Researcher: The target is a 3-hydroxyacyl-CoA dehydrogenase from Subtercola, possibly a single domain of it: MEPRVSEPHDTEPQGILESLTLSVLEVLAGVRDLDQMARWVSEDVYRHLMQRVVLSARARQVKGERFIRPTFTIGRTVHSEPAPGIIEGVVIVHGKARTRAVALRLERLESRWRASAINVL

The starting binder is a 118-residue nanobody: EVQLVESGGGLVQPGGSLTLSCAASGSTSSIYQMAWYRQAPGKKRELVAGITSYGGTRYADSVKGRFTISRDNAKNSVYLQMNSLRAEDTAVYYCAVSDPDEIGYSHWGQGTLVTVSS

A model of the two together, with the target as the first chain:
């Protein structure tokens, strides 16, 4: 049998927050498909992100902006567990031109975490 | 099916440098994230650094400023440049990859030992 991480689907809260943050920003930049996030976000978050994807794409087209390959580096992540099965976190992200914060709420769902709120600040 | 082979581990003195490499082979067209994890004796496996196919990166707080992750998508390879090594960096280092629709990592290498000792 292959070597085991004790639970391959278990990730530390910081790792999950940071992975979701990178994914959201890549989706909003238009380089990653929103469908790839479907199982990791609530239905409400998915719909919100879908609207944001359309608006972001329209804004780039209207402004005539050249395609720019996004580059994001995770900075600091802070999180807390205000109740069992609830994680709240803020992830600082450094892009080419600016630094942004992403606020996330994760809820434990069966054997995994799922984002119930994502807010790009 | 994906197979991962790590290399570059060894014995190094504190303050030294090493470069780890990991090559993926097999069904590599779906690889999204590549990462390095490490596990010291008696401790749980922890993320060291990760990189997406689009160049997004993240690092453990303990290695920021000392370690740099990079990848070559054409070679399906990921690298970890480790500078200013410390005794607490001693561990088995594992390469890991994920599919685009996964947050966690689905494929893992066998690991390469890094020992930092004077």
């Amino acid at each position: 049998m292959e070597p085991r991480v004790s639970e391959p689907h278990d990730t530390e809260p910081q790792g999950i927050l940071e992975s979701l943050t990178l994914s959201v920003l890549e989706v909003l930049a238009g380089v990653r498909d929103l469908d790839q996030m479907a199982r990791w976000v609530s239905e409400d978050v998915y719909r919100h992100l879908m609207q944001r994807v359309v608006l972001s794409a329209r804004a780039r087209q209207v402004k005539g902006e050249r395609f720019i390959r996004p580059t994001f580096t995770i900075g600091r992540t802070v999180h807390s567990e205000p109740a069992p099965g609830i994680i709240e976190g803020v992830v600082i992200v450094h892009g080419k031109a600016r630094t942004r914060a992403v606020a996330l709420r994760l809820e434990r769902l069966e054997s995994r975490w799922r984002a119930s709120a994502i807010n790009v600040l | 099916e994906v197979q991962l082979v790590e290399s570059g581990g060894g014995l190094v003195q504190p303050g030294g440098s090493l470069t780890l490499s990991c090559a993926a082979s097999g069904s590599t067209s779906s690889i999204y994230q590549m990462a390095w994890y490490r596990q010291a004796p008696g401790k749980k496996r922890e993320l060291v650094a990760g990189i997406t196919s689009y160049g997004g990166t993240r690092y453990a707080d303990s290695v920021k400023g000392r370690f740099t992750i990079s990848r070559d998508n054409a070679k399906n390879s990921v690298y970890l440049q480790m500078n200013s090594l410390r005794a607490e960096d001693t561990a088995v280092y594992y390469c890991a990859v994920s599919d685009p629709d996964e947050i966690g990592y689905s494929h893992w290498g066998q690991g390469t030992l890094v020992t930092v000792s004077s």

How does it sit on the target?

Modeller: Every structure and binding outcome here is computed, not measured. Numbering runs sequentially along each chain, without an antibody scheme.

In CDR1, binder Y32 hydrogen-bonds to target E26 and R32. In CDR2, binder T52 also bonds to E26, while binder Y54 rests against target E26, V31 and R32. Binder T57 pairs backbones with target F72 and I74, binder R58 reaches target G15, S19 and I74, and framework K64 bonds to the backbone of target G75. In CDR3, P100 and D101 make backbone hydrogen bonds to target R32 and W40 respectively, and I103 lies against target L20 and W40.

Each variant is compared with the parent, meaning the best design so far.

Researcher: Does Y32R+Y54Q improve or worsen binding?

Modeller: It is predicted to worsen it greatly, and no reliable pose emerges. Both binder tyrosines lie against target E26 and R32 in the parent. Replacing their rings with flexible polar chains plausibly dismantles that patch, though neither change can be blamed individually.

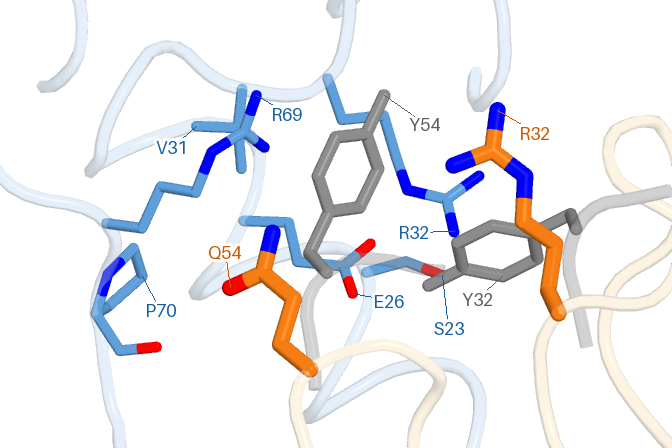
Y32R+Y54Q near target E26, V31 and R32, with old side chains gray, new ones orange and target residues blue. Each close-up shows one of several predicted models, with close polar atoms joined by dashes; only those that persist from model to model count as bonds in the text.

Researcher: Does the P100E variant bind more tightly than the parent?

Modeller: Yes, its predicted binding is tighter, and it becomes the parent. Proline only leans on target Q36, whereas glutamate hydrogen-bonds to it and keeps the backbone bond to target R32. Framework R45 also meets target H9. The added bond may help, as may freeing CDR3 from proline's constraint.

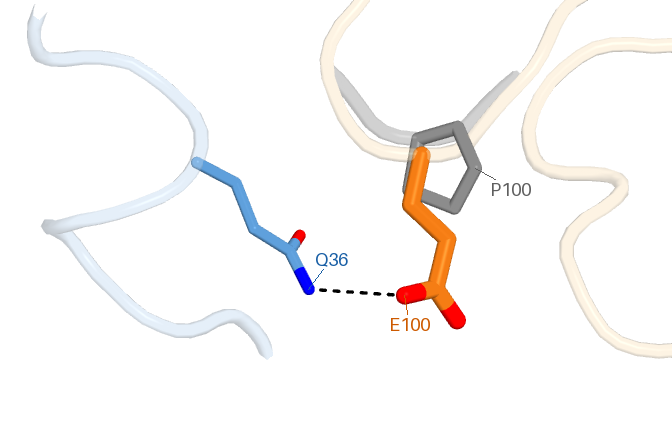
P100E beside target Q36.

Researcher: Would you estimate that Y32W+I103L improves, impairs or maintains binding?

Modeller: It likely improves it, by the prediction, and both changes carry forward. Tryptophan gives up tyrosine's hydrogen bonds to target S23 and R32, keeps one to E26, and spreads over S19, L22 and S23 on the target helix. Leucine still covers target L20 and W40, adding packing and a backbone bond at S19.

Broader coverage of the helix may outweigh two losses elsewhere: binder R45 leaves target H9, and binder E102 loses a salt bridge to target R39.

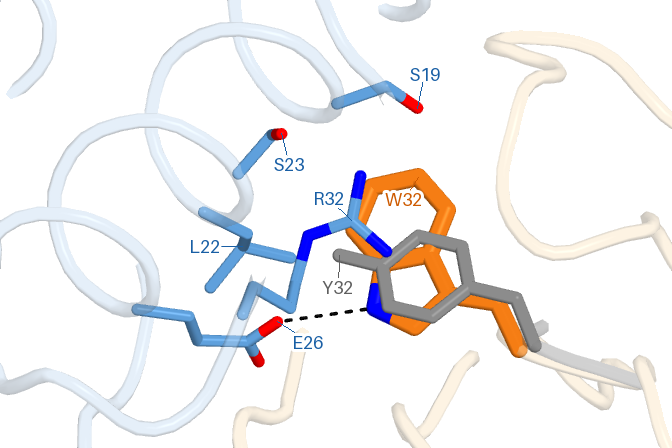
Y32W among target S19, L22, S23, E26 and R32.

Researcher: Would the nanobody bind better or worse after R58V+G104T?

Modeller: Far worse, the prediction says, with no dependable pose. In the parent, binder R58 forms a salt bridge with target E18, bonds to the backbone of G15 and lies against I74. Valine has neither the charge nor the reach for that. Binder G104 only grazes target H9 and D10, and threonine's share of the damage is unclear.

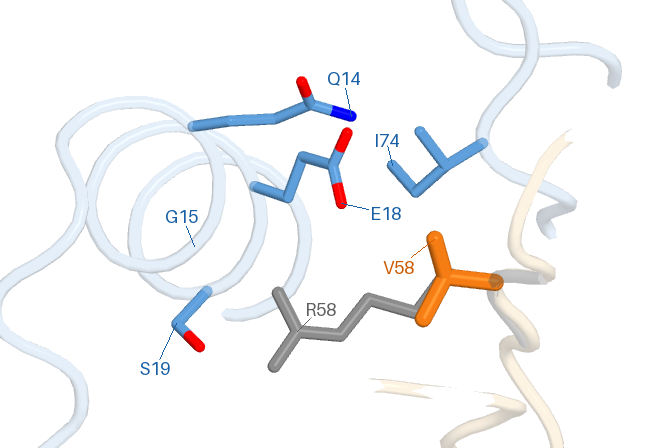
R58V laid onto the parent's pose, near target G15, E18, S19 and I74.

Researcher: Does W32Y strengthen or weaken the complex?

Modeller: It weakens the modelled complex, so tryptophan stays. Tyrosine regains hydrogen bonds to target S23 and R32 but leaves S19 and L22 uncovered, and binder L103 also loses its hold on target S19. This isolates position 32, and suggests that a broad ring on the helix is worth more than the extra polar bonds.

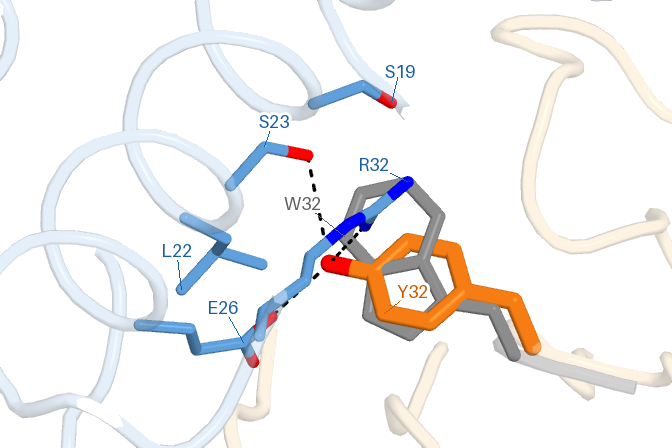
W32Y against target S19, L22, S23, E26 and R32.

Researcher: How does E102Y+L103T affect affinity?

Modeller: Predicted affinity falls sharply. Binder E102 hardly reaches target W40, but tyrosine moves onto target S19, L20, S23 and W40, bonding to S23 and R32. Much of that surface is leucine's in the parent, and threonine retains only W40. The pose shifts, breaking the contacts of binder W32, R58 and E100 with target L22, G15 and R32 respectively. The new contacts apparently cannot repay those displaced.

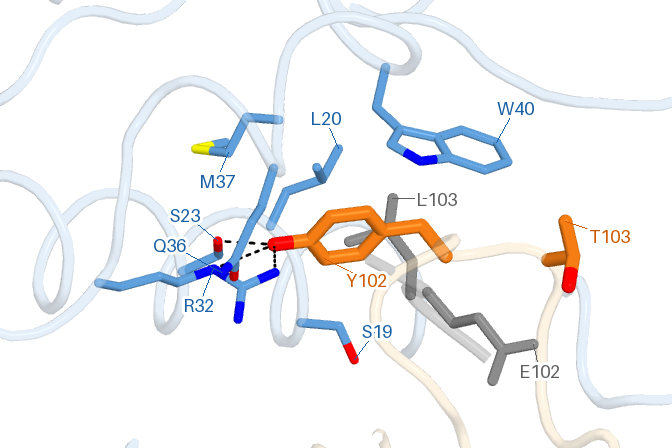
E102Y+L103T near target S19, L20, S23, R32 and W40.

Researcher: Can you tell me whether L103R improves or worsens binding?

Modeller: It worsens predicted binding severely, leaving no trustworthy pose. Binder L103 sits against target S19, L20 and W40, a largely hydrophobic patch. Arginine would bring a charge that is costly to bury there, which probably explains the result.

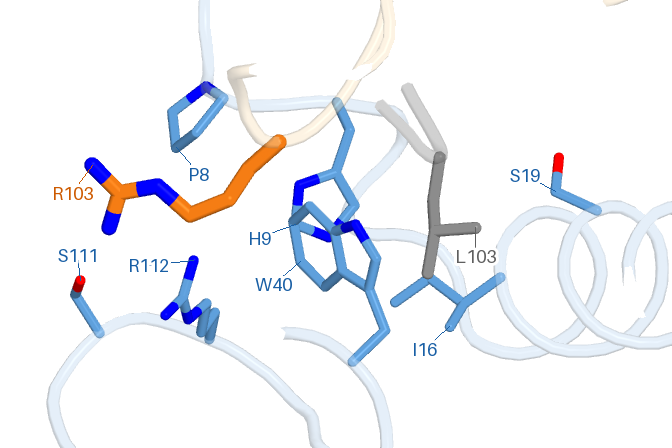
L103R overlaid on the parent's pose, near target I16, S19 and W40.

Researcher: Does G56I+E102L bind more tightly than the parent?

Modeller: No, computed binding is much weaker. Binder G56 skims target L22, E26 and F72, while isoleucine presses against all of them and P70. Leucine at 102 stays as peripheral to target W40 as glutamate. Despite some gains nearby, binder Y54 and E100 lose contacts with target R32, and binder R58 loses its bond to target G15. Bulk at 56 may unsettle its neighbours, but that change is not tested alone.

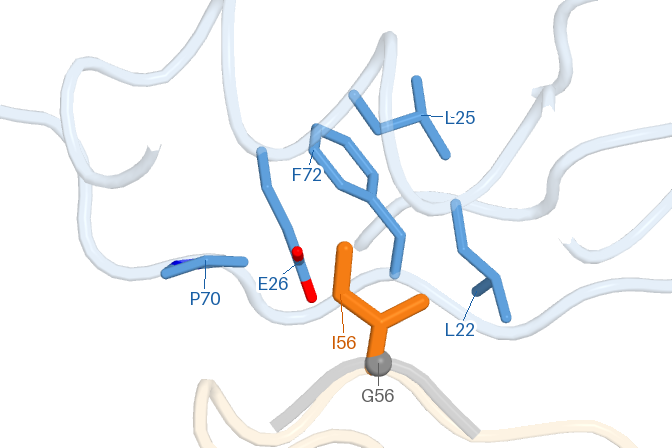
G56I among target L22, E26, P70 and F72.

Researcher: Is E100Y+D101N likely to improve, impair or maintain binding?

Modeller: It is expected to maintain it, and the parent stays. Tyrosine loses the hydrogen bond to target Q36 but lies against Q36 and R32, preserving the backbone bond to R32. Asparagine loses aspartate's backbone bond to target W40 and only brushes R39 and W40. Either both changes are tolerated or their effects cancel.

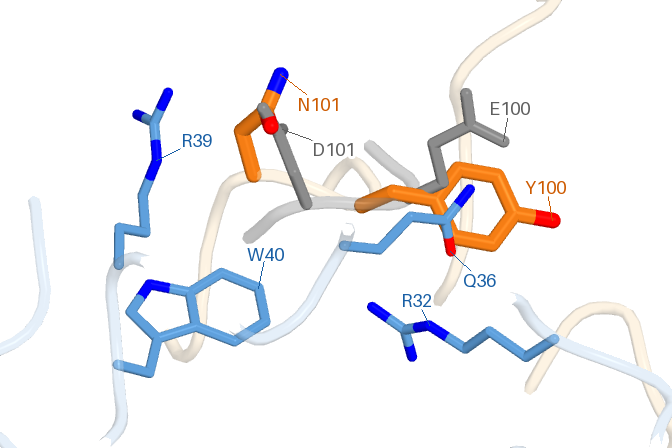
E100Y+D101N beside target R32, Q36, R39 and W40.

Researcher: Is binding better or worse after G104R+Y105R?

Modeller: Much worse in the prediction, which finds no convincing pose. Binder G104 and Y105 make only glancing contact with target H9 and D10, so lost contacts explain little. Two long, positively charged neighbours might distort CDR3, even with an acidic target residue nearby.

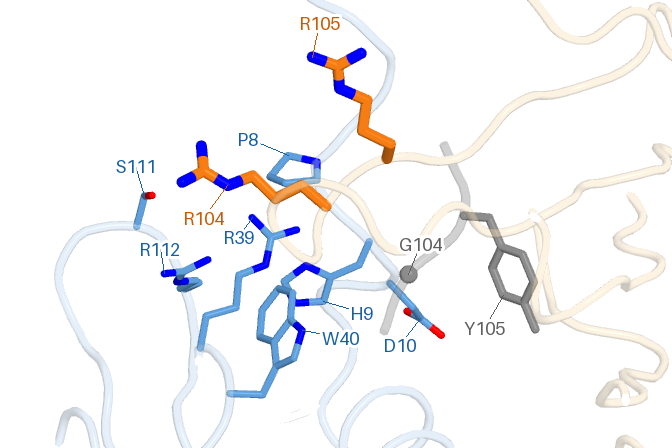
G104R+Y105R placed on the parent's pose, near target H9, D10, R39 and W40.

Researcher: Does T52R+G55L make the complex stronger or weaker?

Modeller: Far weaker, as modelled, and the binder has no settled placement. Binder T52 fits against target L22 and E26 and hydrogen-bonds to E26, while binder G55 just grazes target F72. Arginine could pair with glutamate in principle, but may be too long for this space. Losing glycine could also strain the CDR2 turn.

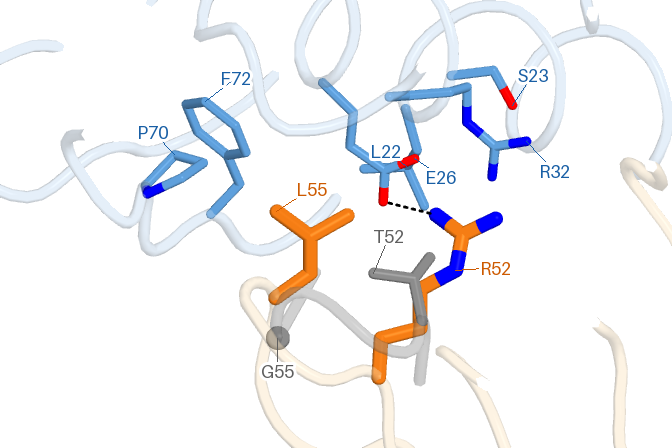
T52R+G55L near target L22, E26 and F72.

Researcher: What does Y54F+D101L do to affinity?

Modeller: Computed affinity drops steeply. Phenylalanine keeps tyrosine's packing on target E26, V31 and R32 but cannot bond to the V31 backbone. Leucine retains the backbone bond to target W40 and adds contact with Q36. The pose shifts, however: binder W32 leaves target L22, and binder E100 and L103 lose their backbone bonds to target R32 and S19. This pair alone cannot show which change is responsible.

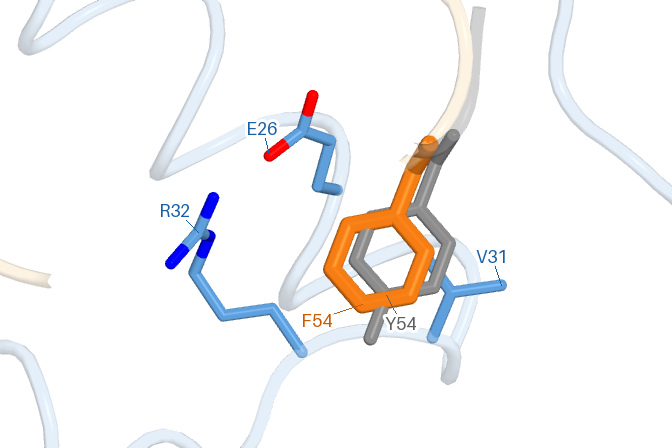
Y54F beside target E26, V31 and R32.

Researcher: Does G104S improve binding or worsen it?

Modeller: Neither; it looks neutral in the prediction, so glycine stays. Serine brushes target D10, where glycine skims both H9 and D10, and binder Y54 slips off target R32. There seems to be room for a small side chain here, without any evident benefit.

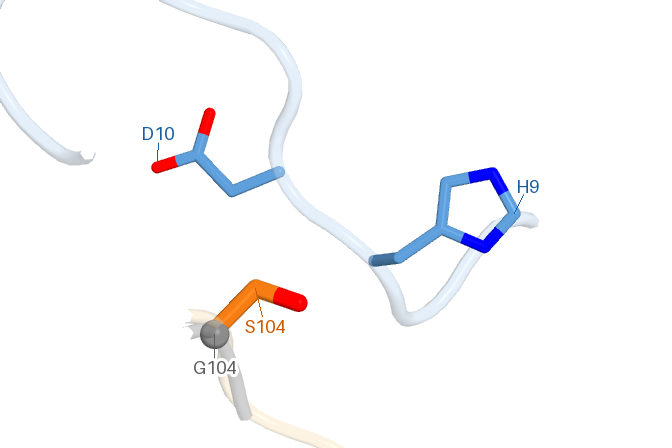
G104S near target H9 and D10.

Researcher: Does the G104P variant hold the target more tightly than the parent?

Modeller: No, its predicted binding is far weaker. Proline makes fuller contact than glycine, settling against target D10 and I16. Yet binder W32 loses its packing on target L22 and its bond to E26, and binder E100 loses its bond to target R32. Since serine is tolerated, proline's restricted backbone is a plausible cause.

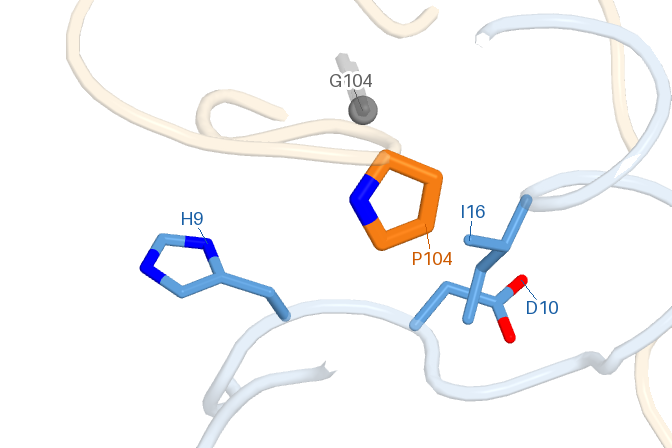
G104P near target H9, D10 and I16.

Researcher: Should Y105Q improve, impair or maintain binding?

Modeller: It is expected to impair it heavily. Tyrosine scarcely touches target H9 and D10, and glutamine scarcely touches V5, so local contacts don't explain this. The pose moves, and binder W32 and E100 lose the same contacts as with G104P. The aromatic ring may help CDR3 hold its shape.

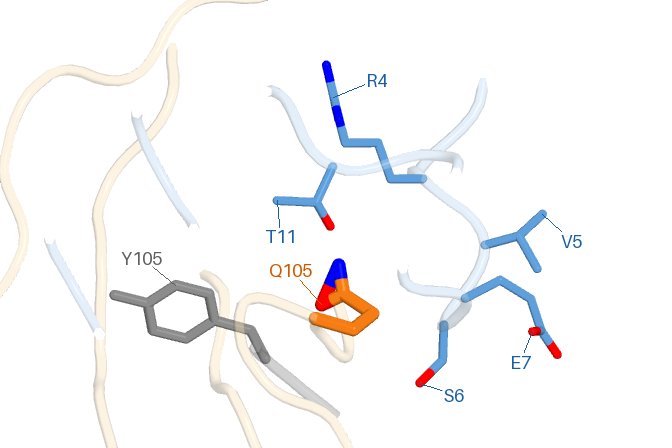
Y105Q near target R4, V5 and S6.

Researcher: Would binding be better or worse with Y54F alone?

Modeller: Neither, it is predicted to be similar, and the parent is kept. The ring still rests on target E26, V31 and R32, so the hydroxyl's bond to the V31 backbone appears dispensable. That points to D101L, by itself or in combination, as the trouble in Y54F+D101L.

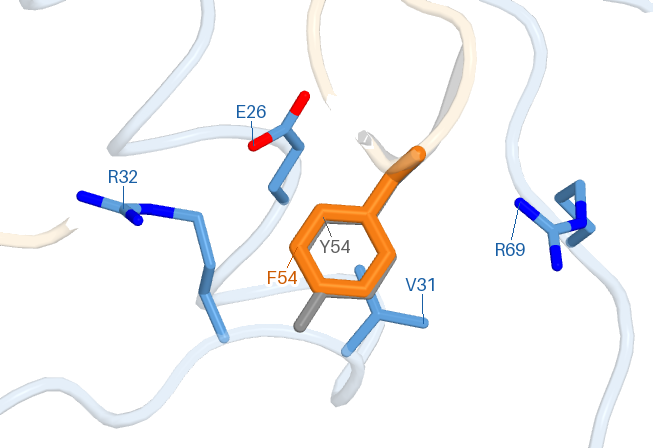
Y54F with target E26, V31, R32 and R69.

Researcher: Does G55F+R58F strengthen or weaken the complex?

Modeller: It greatly weakens the predicted complex. Binder F55 meets target R69, where glycine only grazes F72. Binder F58 lies against target L22 and I74 but cannot replace arginine's salt bridge to E18 or its bond to G15. The binder shifts and picks up other contacts, while its W32 and Y54 lose their grip on target E26. Added hydrophobic surface seems a poor substitute for the original fit, though the changes are not separated.

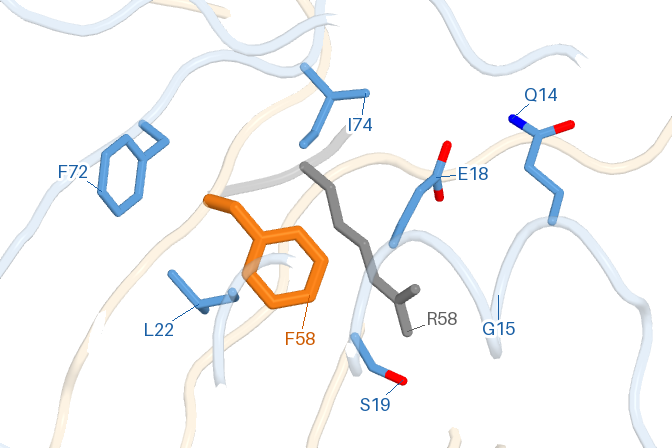
R58F among target G15, E18, L22 and I74.

Researcher: What is the effect of Y105F+S106H on affinity?

Modeller: Predicted affinity increases, and both changes are kept. Binder F105 retains an aromatic ring and makes a backbone hydrogen bond to target D10, which tyrosine only skims. Binder S106 has no steady contact, whereas histidine rests on target S6. Binder R58 also gains a bond to target S19. The pair may help by securing the target's N-terminal stretch, but neither change earns the credit alone.

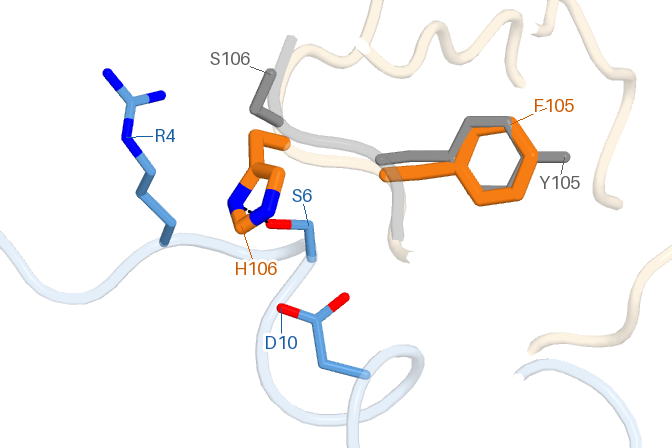
Y105F+S106H near target R4, S6 and D10.

Researcher: Which design ranks best overall?

Modeller: The one carrying Y32W+P100E+I103L+Y105F+S106H, which has a confidently modelled interface and far better predicted binding than the start. Its sequence is: EVQLVESGGGLVQPGGSLTLSCAASGSTSSIWQMAWYRQAPGKKRELVAGITSYGGTRYADSVKGRFTISRDNAKNSVYLQMNSLRAEDTAVYYCAVSDEDELGFHHWGQGTLVTVSS

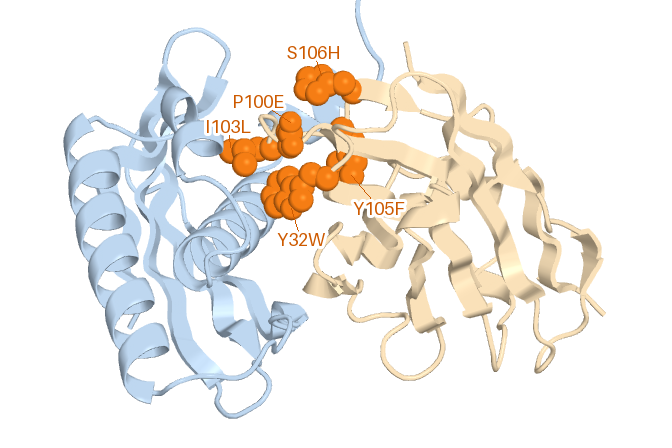
The whole final complex, with the target pale blue, the binder pale orange and side chains that differ from the start as orange spheres.

Researcher: So what does this target want from a binder?

Modeller: The predictions favor broad, mostly nonpolar coverage of the target helix around S19 to E26. That means tryptophan at binder position 32, a hydrophobic side chain such as leucine at 103 against target L20 and W40, and tyrosine or phenylalanine at 54 against target V31 and R32.

Polar anchors surround this core: binder T52 on target E26, binder R58 on target E18 and G15, and the backbone of binder T57 along target F72 to I74. At binder 100, glutamate is favored over proline. Further along CDR3, the predictions prefer glycine or serine at 104 and an aromatic ring at 105, best as phenylalanine paired with histidine at 106.

They disfavor arginine at 103, proline at 104 and glutamine at 105. On evidence from paired changes only, they also argue against bulk at 52, 55 and 56, replacing R58, and large hydrophobic side chains at 101 or 102. Throughout, a new local contact tends to be a poor trade if it pulls binder W32 off target L22 or breaks the backbone bond from binder 100 to target R32.